# Nanobody substitutions against antibiotic biosynthesis monooxygenase

The target was an antibiotic biosynthesis monooxygenase from Alphaproteobacteria.

Target sequence: MYKFIITIDCEPGTRARILARAPEAQKATRSEPGCLEYDFYACTDNPDRLVFVEAWIDEAAHAFHMEQAHTKSFISYHEQFHERFSFETINVAGSGRDEEQDHDD

Starting nanobody, numbered sequentially rather than by an antibody scheme: QVQLQESGGGLVQAGGSLRLSCAASGNINTIYQYGWYRQAPGKEREFVAGIRYGLTDYADSVKGRFTISRDNAKNTVYLQMNSLKPEDTAVYYCAAGPRYGTVDYWGQGTQVTVSS

Predicted structure:
Amino acid sequence: MYKFIITIDCEPGTRARILARAPEAQKATRSEPGCLEYDFYACTDNPDRLVFVEAWIDEAAHAFHMEQAHTKSFISYHEQFHERFSFETINVAGSGRDEEQDHDD
Amino acid sequence: QVQLQESGGGLVQAGGSLRLSCAASGNINTIYQYGWYRQAPGKEREFVAGIRYGLTDYADSVKGRFTISRDNAKNTVYLQMNSLKPEDTAVYYCAAGPRYGTVDYWGQGTQVTVSS
């Protein structure tokens, strides 16, 4: 499983614009093979903070998502409004995938 | 604070290939985009390639010849340069920023020289 959290502090007044596009992005993304979670959260006491939570069966499923036209369109739209960005992966303790020798790295 | 360290520059004949590397360290989970810029003698620094959340973009002069990529496990960004031309001769700089369209951090640069 490949899971991560993206936190965005938006330019004032722009979070609502991103959230207006969220249902369409969620519908398209959740139909993709290997999508487990694709959810947006608005911070209750910071009107400019938006959190994305994504989970994919593997990194390949997420890579396929990143190639889709709807994904590129949505990212190109909302990235204009970012003042601050963070990306954090969520790992299960003791994951061996980073140490496997049969990766093509 | 983010530090960027380039490597992989050198001398190569026209038509050849090089791979540049940019190792990122420090508070890198806040970086939205990485990029490569270059500066030839007597010219202004110009955009070459960028990568942000898996999306890539290229200057017209390098499309089809250069490929930017990222290895998240190593926190390293690469520039694969193929079919090199003498006009690609420049100091290449790794760049990074916390949001689209801005650069907050620069590497020291690595020299690429393409001989005819």
């Amino acid at each position: 499983m490949y899971k991560f959290i993206i936190t965005i502090d938006c330019e004032p007044g722009t979070r609502a614009r991103i959230l207006a596009r969220a249902p369409e992005a969620q519908k398209a993304t959740r139909s993709e093979p290997g999508c487990l979670e694709y959810d947006f959260y608005a911070c209750t006491d910071n009107p400019d903070r938006l959190v994305f939570v994504e989970a994919w069966i593997d990194e390949a499923a997420h890579a396929f998502h990143m190639e889709q036209a709807h994904t590129k369109s949505f990212i190109s739209y909302h990235e204009q409004f970012h003042e601050r960005f963070s990306f954090e992966t969520i790992n299960v303790a003791g994951s061996g995938r980073d140490e496997e020798q049969d990766h093509d790295d | 604070q983010v530090q960027l360290q380039e490597s992989g520059g050198g001398l190569v004949q026209a038509g050849g290939s090089l791979r540049l590397s940019c190792a990122a360290s420090g508070n890198i989970n806040t970086i939205y985009q990485y990029g490569w810029y270059r500066q030839a003698p007597g010219k202004e620094r110009e955009f070459v390639a960028g990568i942000r959340y898996g999306l890539t973009d290229y200057a017209d002069s390098v499309k089809g010849r250069f490929t930017i990529s990222r290895d998240n496990a190593k926190n390293t960004v690469y520039l694969q340069m193929n079919s090199l031309k003498p006009e690609d001769t420049a100091v290449y700089y790794c760049a990074a920023g916390p949001r689209y369209g801005t650069v907050d951090y620069w590497g020291q640069g690595t020299q690429v020289t393409v001989s005819s």

All structures and effects on binding described here were predicted by a model, and none was measured in a laboratory.

## CDR3 beside target Glu79 and His82

The first mutant had phenylalanine in place of Tyr100, a binder residue that lay against target Glu79. For predicted binding, this substitution was very harmful, and the starting design remained the incumbent, or best design so far. The mutant could not be placed reliably on the target. Only a hydroxyl had been removed, and the contacts did not explain so large an effect.

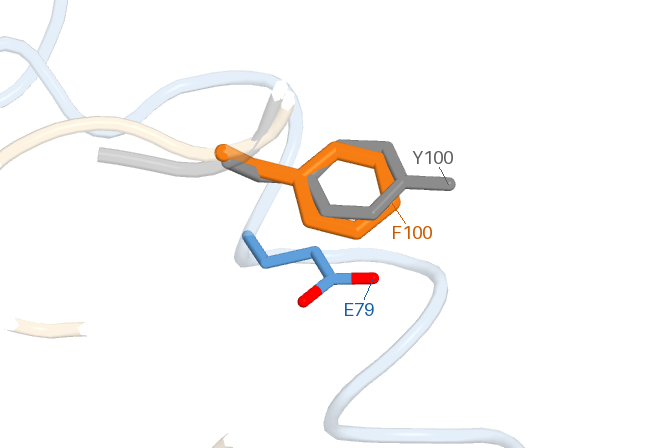
Phenylalanine in place of Tyr100, overlaid on the earlier pose near target Glu79, with the old side chain gray, the new one orange and target residues blue. Dashes in these pictures mark polar contacts in a single prediction; some don't hold up in repeat predictions, and the text doesn't count them.

The next mutant put arginine in place of Tyr100, at the same contact with target Glu79. The predicted verdict was essentially unchanged binding, so tyrosine stayed. Arg100 kept the packing and added a salt bridge to Glu79. That glutamate already paired with binder Arg52, so a second positive partner may have had little to add.

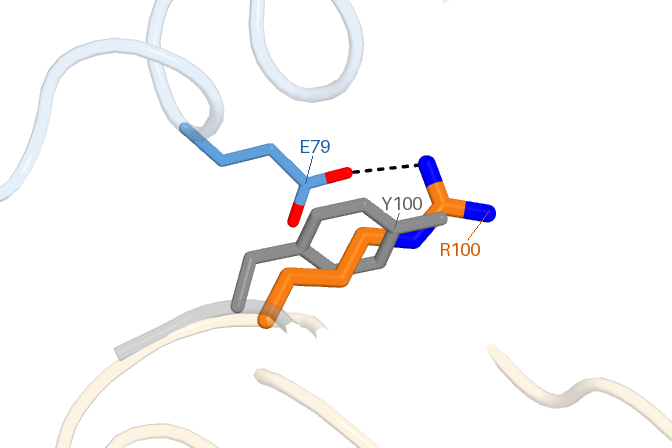
Arginine in place of Tyr100, beside target Glu79.

Proline was then tried in place of Arg99, which rested against target His82 and Glu83. With this substitution, the modelled association seemed to deteriorate, and the mutant was dropped. No dependable binding mode emerged. Proline restricts the backbone and lacks arginine's reach, and either property could have unsettled the loop.

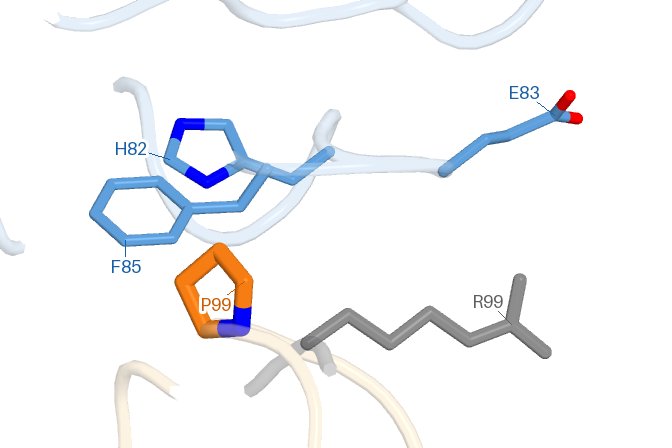
Proline in place of Arg99, overlaid on the earlier pose with target His82, Glu83 and Phe85.

## CDR2 and CDR3 along the target's helices

One mutant combined phenylalanine in place of Leu55 with lysine in place of Arg99. Leu55, in CDR2, had touched target Lys72 and Ile75, while Arg99 had met target His82 and Glu83. In this variant, the binder's predicted hold was stronger, and it became the incumbent.

The binder shifted, with Phe55 keeping leucine's partners, Lys99 forming a salt bridge to target Glu11, and binder Tyr53 gaining a hydrogen bond to target His62. The larger ring may have covered Ile75 and the hydrocarbon stem of Lys72 better, but the gain could not be assigned to either substitution.

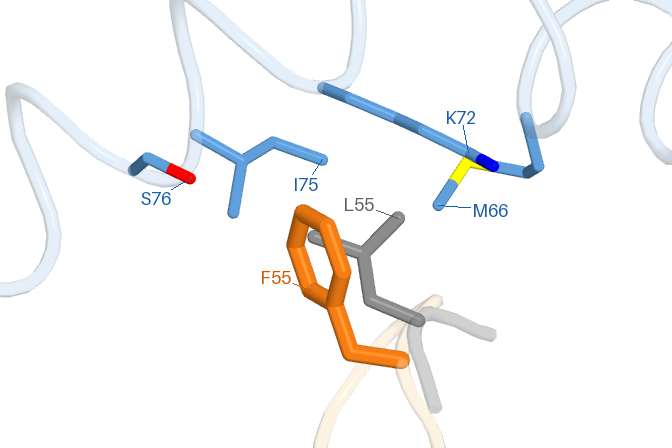
Phenylalanine in place of Leu55, with target Met66, Lys72, Ile75 and Ser76.

Next came methionine in place of Tyr53 and isoleucine in place of Tyr100. Tyr53 had contacted target Ile6, His62, Met66, Ile75, Phe85 and Phe87, and Tyr100 still lay against target Glu79. For computed binding, the pair was beneficial, and both were carried forward.

The binder moved again, leaving Met53 against target Met66 and Ile75, and Ile100 against Glu79. Binder Asn29 recovered a backbone hydrogen bond to target Phe87 that the starting design had made, and Lys99 now touched target His82. Flexible, nonpolar methionine plausibly suited this hydrophobic patch and let the loops settle, although its effect was not isolated.

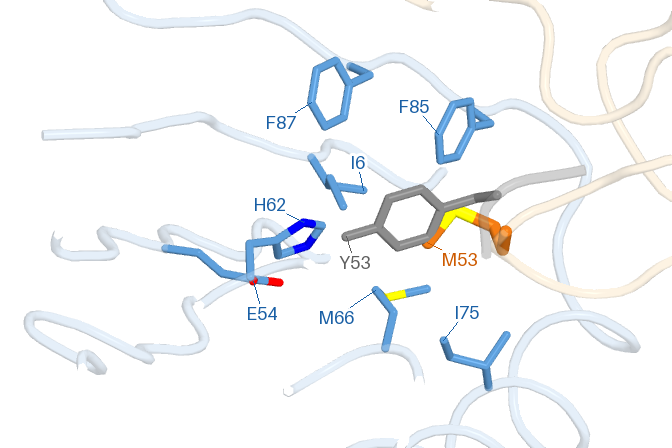
Methionine in place of Tyr53, among target residues including His62, Met66, Ile75 and Phe87.

The following mutant had aspartate in place of Pro98, a CDR3 residue that only grazed target Phe85. The predicted verdict was greatly reduced binding, and the incumbent stood. The complex had no trustworthy arrangement. With so little direct contact to lose, one possible cause was the added negative charge in a loop facing an acidic stretch of the target.

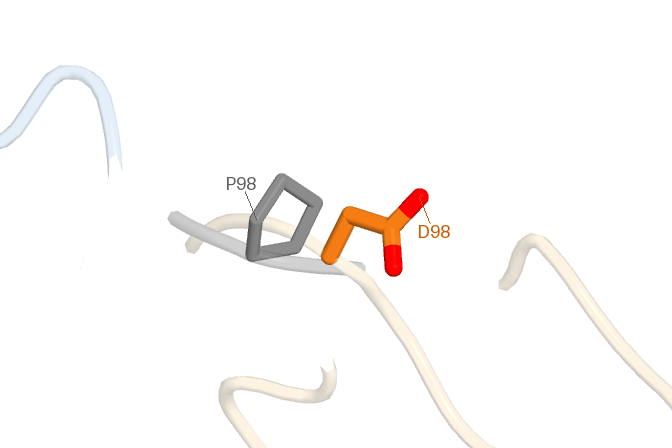
Aspartate in place of Pro98, with no target residue close enough to be drawn.

Tyrosine was then restored in place of Met53, together with arginine in place of Gly54. Met53 had leaned on target Met66 and Ile75, and Gly54 had just brushed Met66. With these substitutions, the modelled association seemed to deteriorate sharply, and neither was kept. The binder found no convincing position. Since earlier designs had accommodated Tyr53, crowding by arginine was a reasonable suspicion, though it was not tested alone.

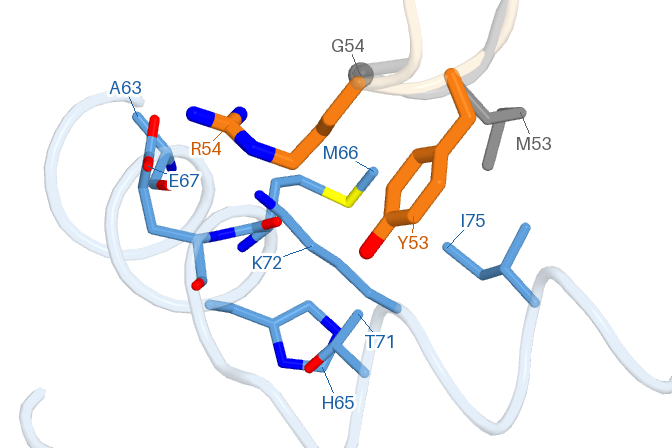
Tyrosine in place of Met53 and arginine in place of Gly54, overlaid on the earlier pose near target Met66, Glu67, Lys72 and Ile75.

## The three loops around target Met66, Glu79 and Phe85

Another mutant paired valine in place of Tyr32 with isoleucine in place of Met53. Tyr32, in CDR1, had hydrogen-bonded to target Glu79 and nestled against Glu79, His82 and Phe85, while Met53 had touched target Met66 and Ile75. In this variant, the predicted hold was much weaker, and the incumbent was retained. Its placement was too uncertain to assign contacts. Both replacements were shorter and branched near the backbone, so either may have failed to reach the former partners.

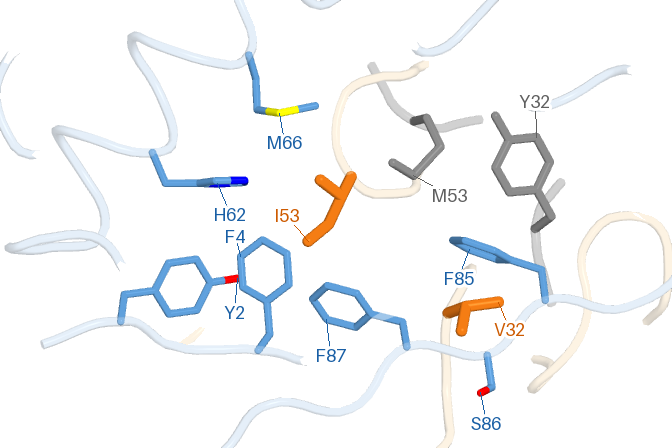
Isoleucine in place of Met53 and valine in place of Tyr32, with target residues including Met66, Phe85 and Phe87.

Threonine in place of Pro98 revisited the glancing contact with target Phe85. For predicted binding, this substitution was beneficial, and the mutant became the incumbent. Thr98 made equally little contact, so direct packing did not explain the gain. A small neutral residue may have relaxed the loop without bringing aspartate's charge. In this incumbent's model, binder Met53 lay against target Met66 and Phe87.

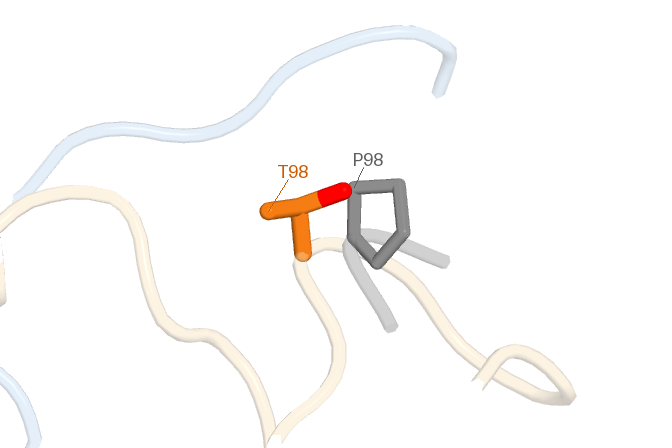
Threonine in place of Pro98, with no target residue near enough to show.

Tryptophan in place of Gly54 was next combined with histidine in place of Ile100. Gly54 had skimmed target Met66 and Lys72, and Ile100 had rested on target Glu79. The computed verdict was severely reduced binding, and both were discarded. No reliable complex was obtained. Tryptophan may have been too large for the space beside the helices, although histidine could also have contributed.

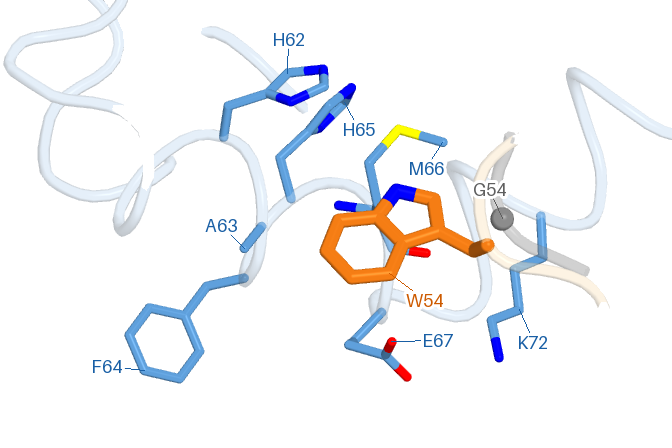
Tryptophan in place of Gly54, overlaid on the earlier pose near target His62, Met66, Glu67 and Lys72.

The next mutant carried arginine in place of Tyr32 and asparagine in place of Gly54. The tyrosine had engaged target Glu79, His82 and Phe85, whereas the glycine had scarcely reached target Met66 and Lys72. With this pair, the predicted association seemed to deteriorate greatly, leaving the incumbent unchanged. The binding mode was unresolved. Arginine could in principle pair with Glu79, but losing the aromatic ring, adding bulk at position 54, or both may have outweighed that.

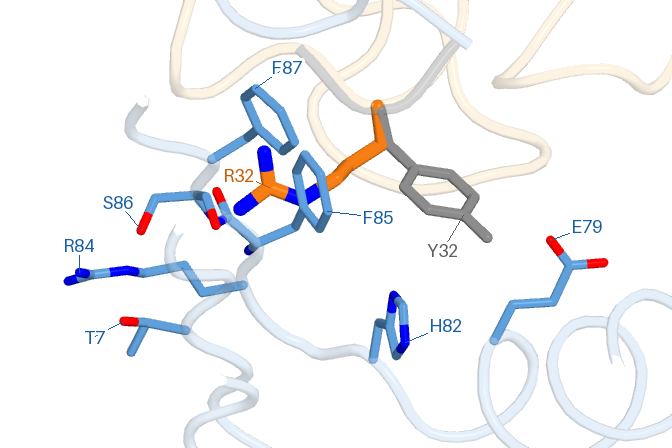
Arginine in place of Tyr32, overlaid on the earlier pose near target Glu79, His82 and Phe85.

## CDR1 and CDR2 at the target's Phe87 strand and nearby helices

Histidine in place of Asn29 came with phenylalanine in place of Thr30. The backbone of Asn29 had hydrogen-bonded to that of target Phe87, and Thr30 had lightly touched target Phe85 and Ser86. In this variant, the modelled hold was weaker, and it was set aside.

The backbone bond survived, His29 met target Glu88, and Phe30 lay against target Arg84 and Ser86. These added contacts did not explain the loss, though larger side chains might have strained the fit of the loop along the strand.

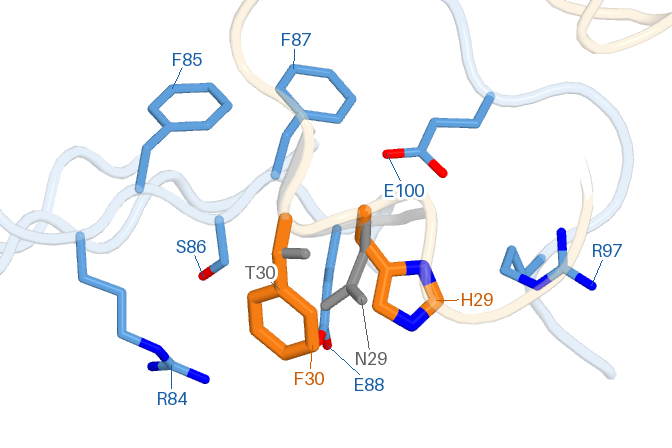
Histidine in place of Asn29 and phenylalanine in place of Thr30, along target Arg84 to Glu88.

Valine in place of Ile28 shortened a binder residue that had no persistent contact with the target. For predicted binding, the substitution was essentially inconsequential, and isoleucine stayed. Val28 likewise found no steady partner, which probably explained why this conservative change mattered so little.

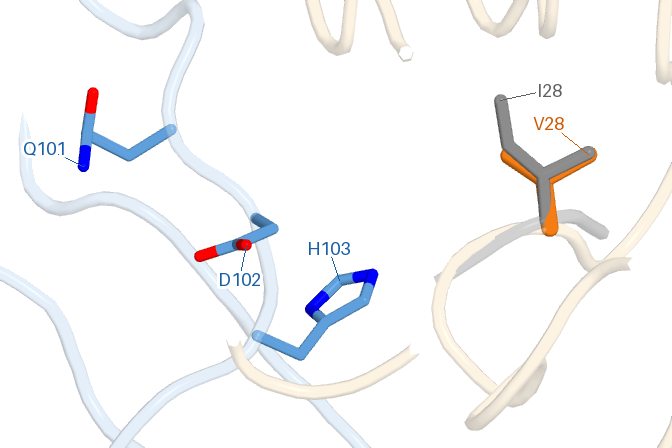
Valine in place of Ile28, with target Gln101, Asp102 and His103.

Serine in place of Asn29 then altered, on its own, the residue whose backbone bonded to target Phe87. The predicted verdict was greatly reduced binding, so asparagine was kept. The mutant could not be positioned with confidence. Serine has the same backbone groups, which suggested that the asparagine side chain mattered too, perhaps by shaping CDR1 for that bond.

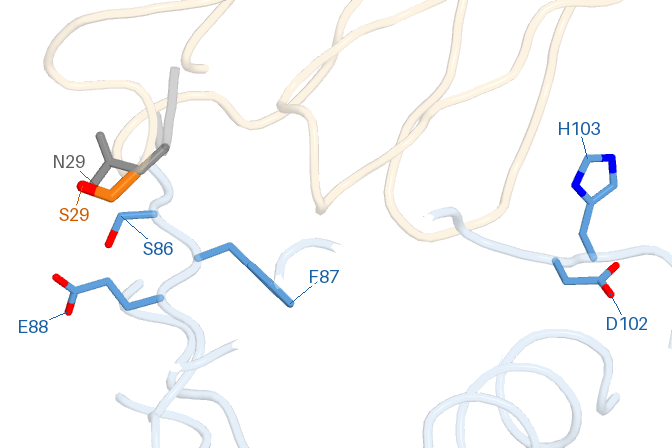
Serine in place of Asn29, near target Ser86, Phe87 and Glu88.

Alanine in place of Gly54 added a methyl group where the binder had only brushed target Met66 and Lys72. With this substitution, the computed association seemed to hold, and the incumbent kept glycine. Ala54 made fuller contact with both residues, while binder Met53 exchanged target Phe87 for Ile75. There was apparently room for a methyl, but the rearrangement may have offset any benefit.

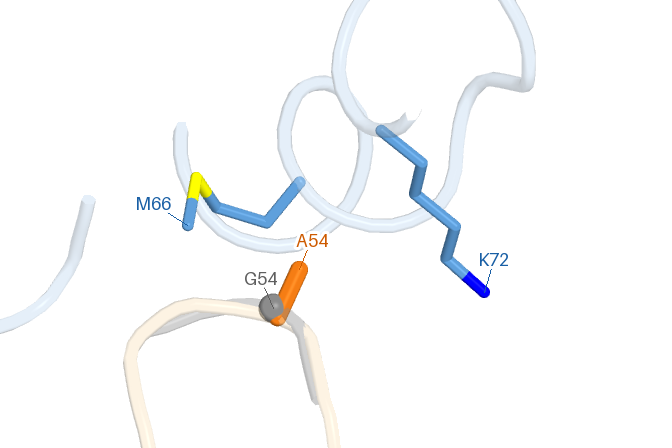
Alanine in place of Gly54, beside target Met66 and Lys72.

A further mutant had phenylalanine in place of Asn29 and leucine in place of Tyr34. Asn29 had supplied the backbone bond to target Phe87, while Tyr34 had no lasting target contact. In this variant, the predicted hold was far weaker, and neither substitution was adopted.

The backbone bond persisted and Leu34 also lacked a steady partner, but the binder shifted and its Met53 lost contact with target Phe87. Bulk at position 29 or altered support for the loops at position 34 could have been responsible.

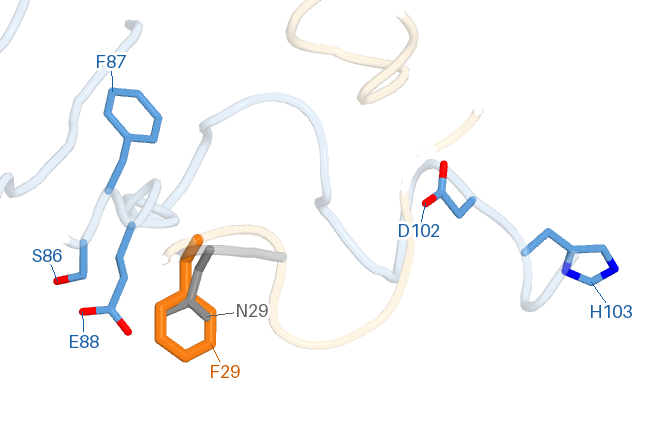
Phenylalanine in place of Asn29, near target Ser86, Phe87 and Glu88.

Proline in place of Ile31 was paired with lysine in place of Arg52. Ile31 had made marginal contact with target Phe85, and Arg52 had lain against target Glu79 in a salt bridge. For modelled binding, the pair was very harmful, and the incumbent stood. No credible arrangement resulted. Proline may have distorted CDR1, or lysine, despite keeping the charge, may have lacked arginine's reach and hydrogen-bonding geometry.

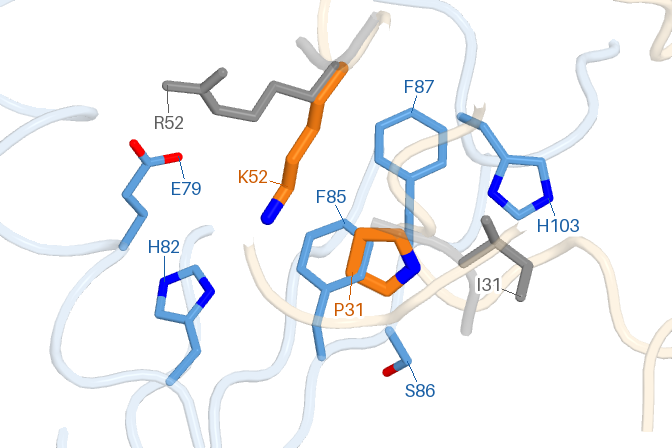
Proline in place of Ile31 and lysine in place of Arg52, overlaid on the earlier pose near target Glu79, His82 and Phe85.

## The whole interface

The best design overall had methionine in place of Tyr53, phenylalanine in place of Leu55, threonine in place of Pro98, lysine in place of Arg99 and isoleucine in place of Tyr100. It was predicted to bind far better than the starting design, with moderate confidence in the modelled interface.

Final sequence: QVQLQESGGGLVQAGGSLRLSCAASGNINTIYQYGWYRQAPGKEREFVAGIRMGFTDYADSVKGRFTISRDNAKNTVYLQMNSLKPEDTAVYYCAAGTKIGTVDYWGQGTQVTVSS

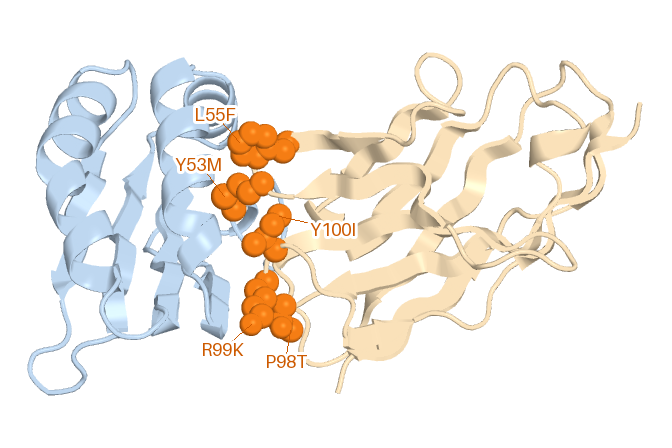
The whole final complex, with the target pale blue, the binder pale orange and side chains that differ from the start shown as orange spheres.

The predictions favored a binder that paired its backbone at position 29 with target Phe87 and gathered around target Glu79, using tyrosine at 32 for packing and a hydrogen bond and arginine at 52 for a salt bridge. They also favored nonpolar CDR2 side chains over target Met66, Lys72, Ile75 and Phe87, with flexible methionine at 53 and aromatic phenylalanine at 55. In CDR3, the preferred combination was neutral threonine at 98, lysine at 99 against target His82, and isoleucine at 100 against Glu79. Only the threonine was isolated as a gain, since the other retained substitutions arrived in pairs.

On the binder, the predictions argued against serine at 29, aspartate at 98, proline at 99 and phenylalanine at 100. Less directly, paired mutants argued against rings at 29, replacing Tyr32 or Arg52, and anything larger than alanine at 54. Extra packing or another salt bridge did not by itself improve predicted binding, and the favored design kept Asn29, Tyr32, Arg52 and Gly54 intact.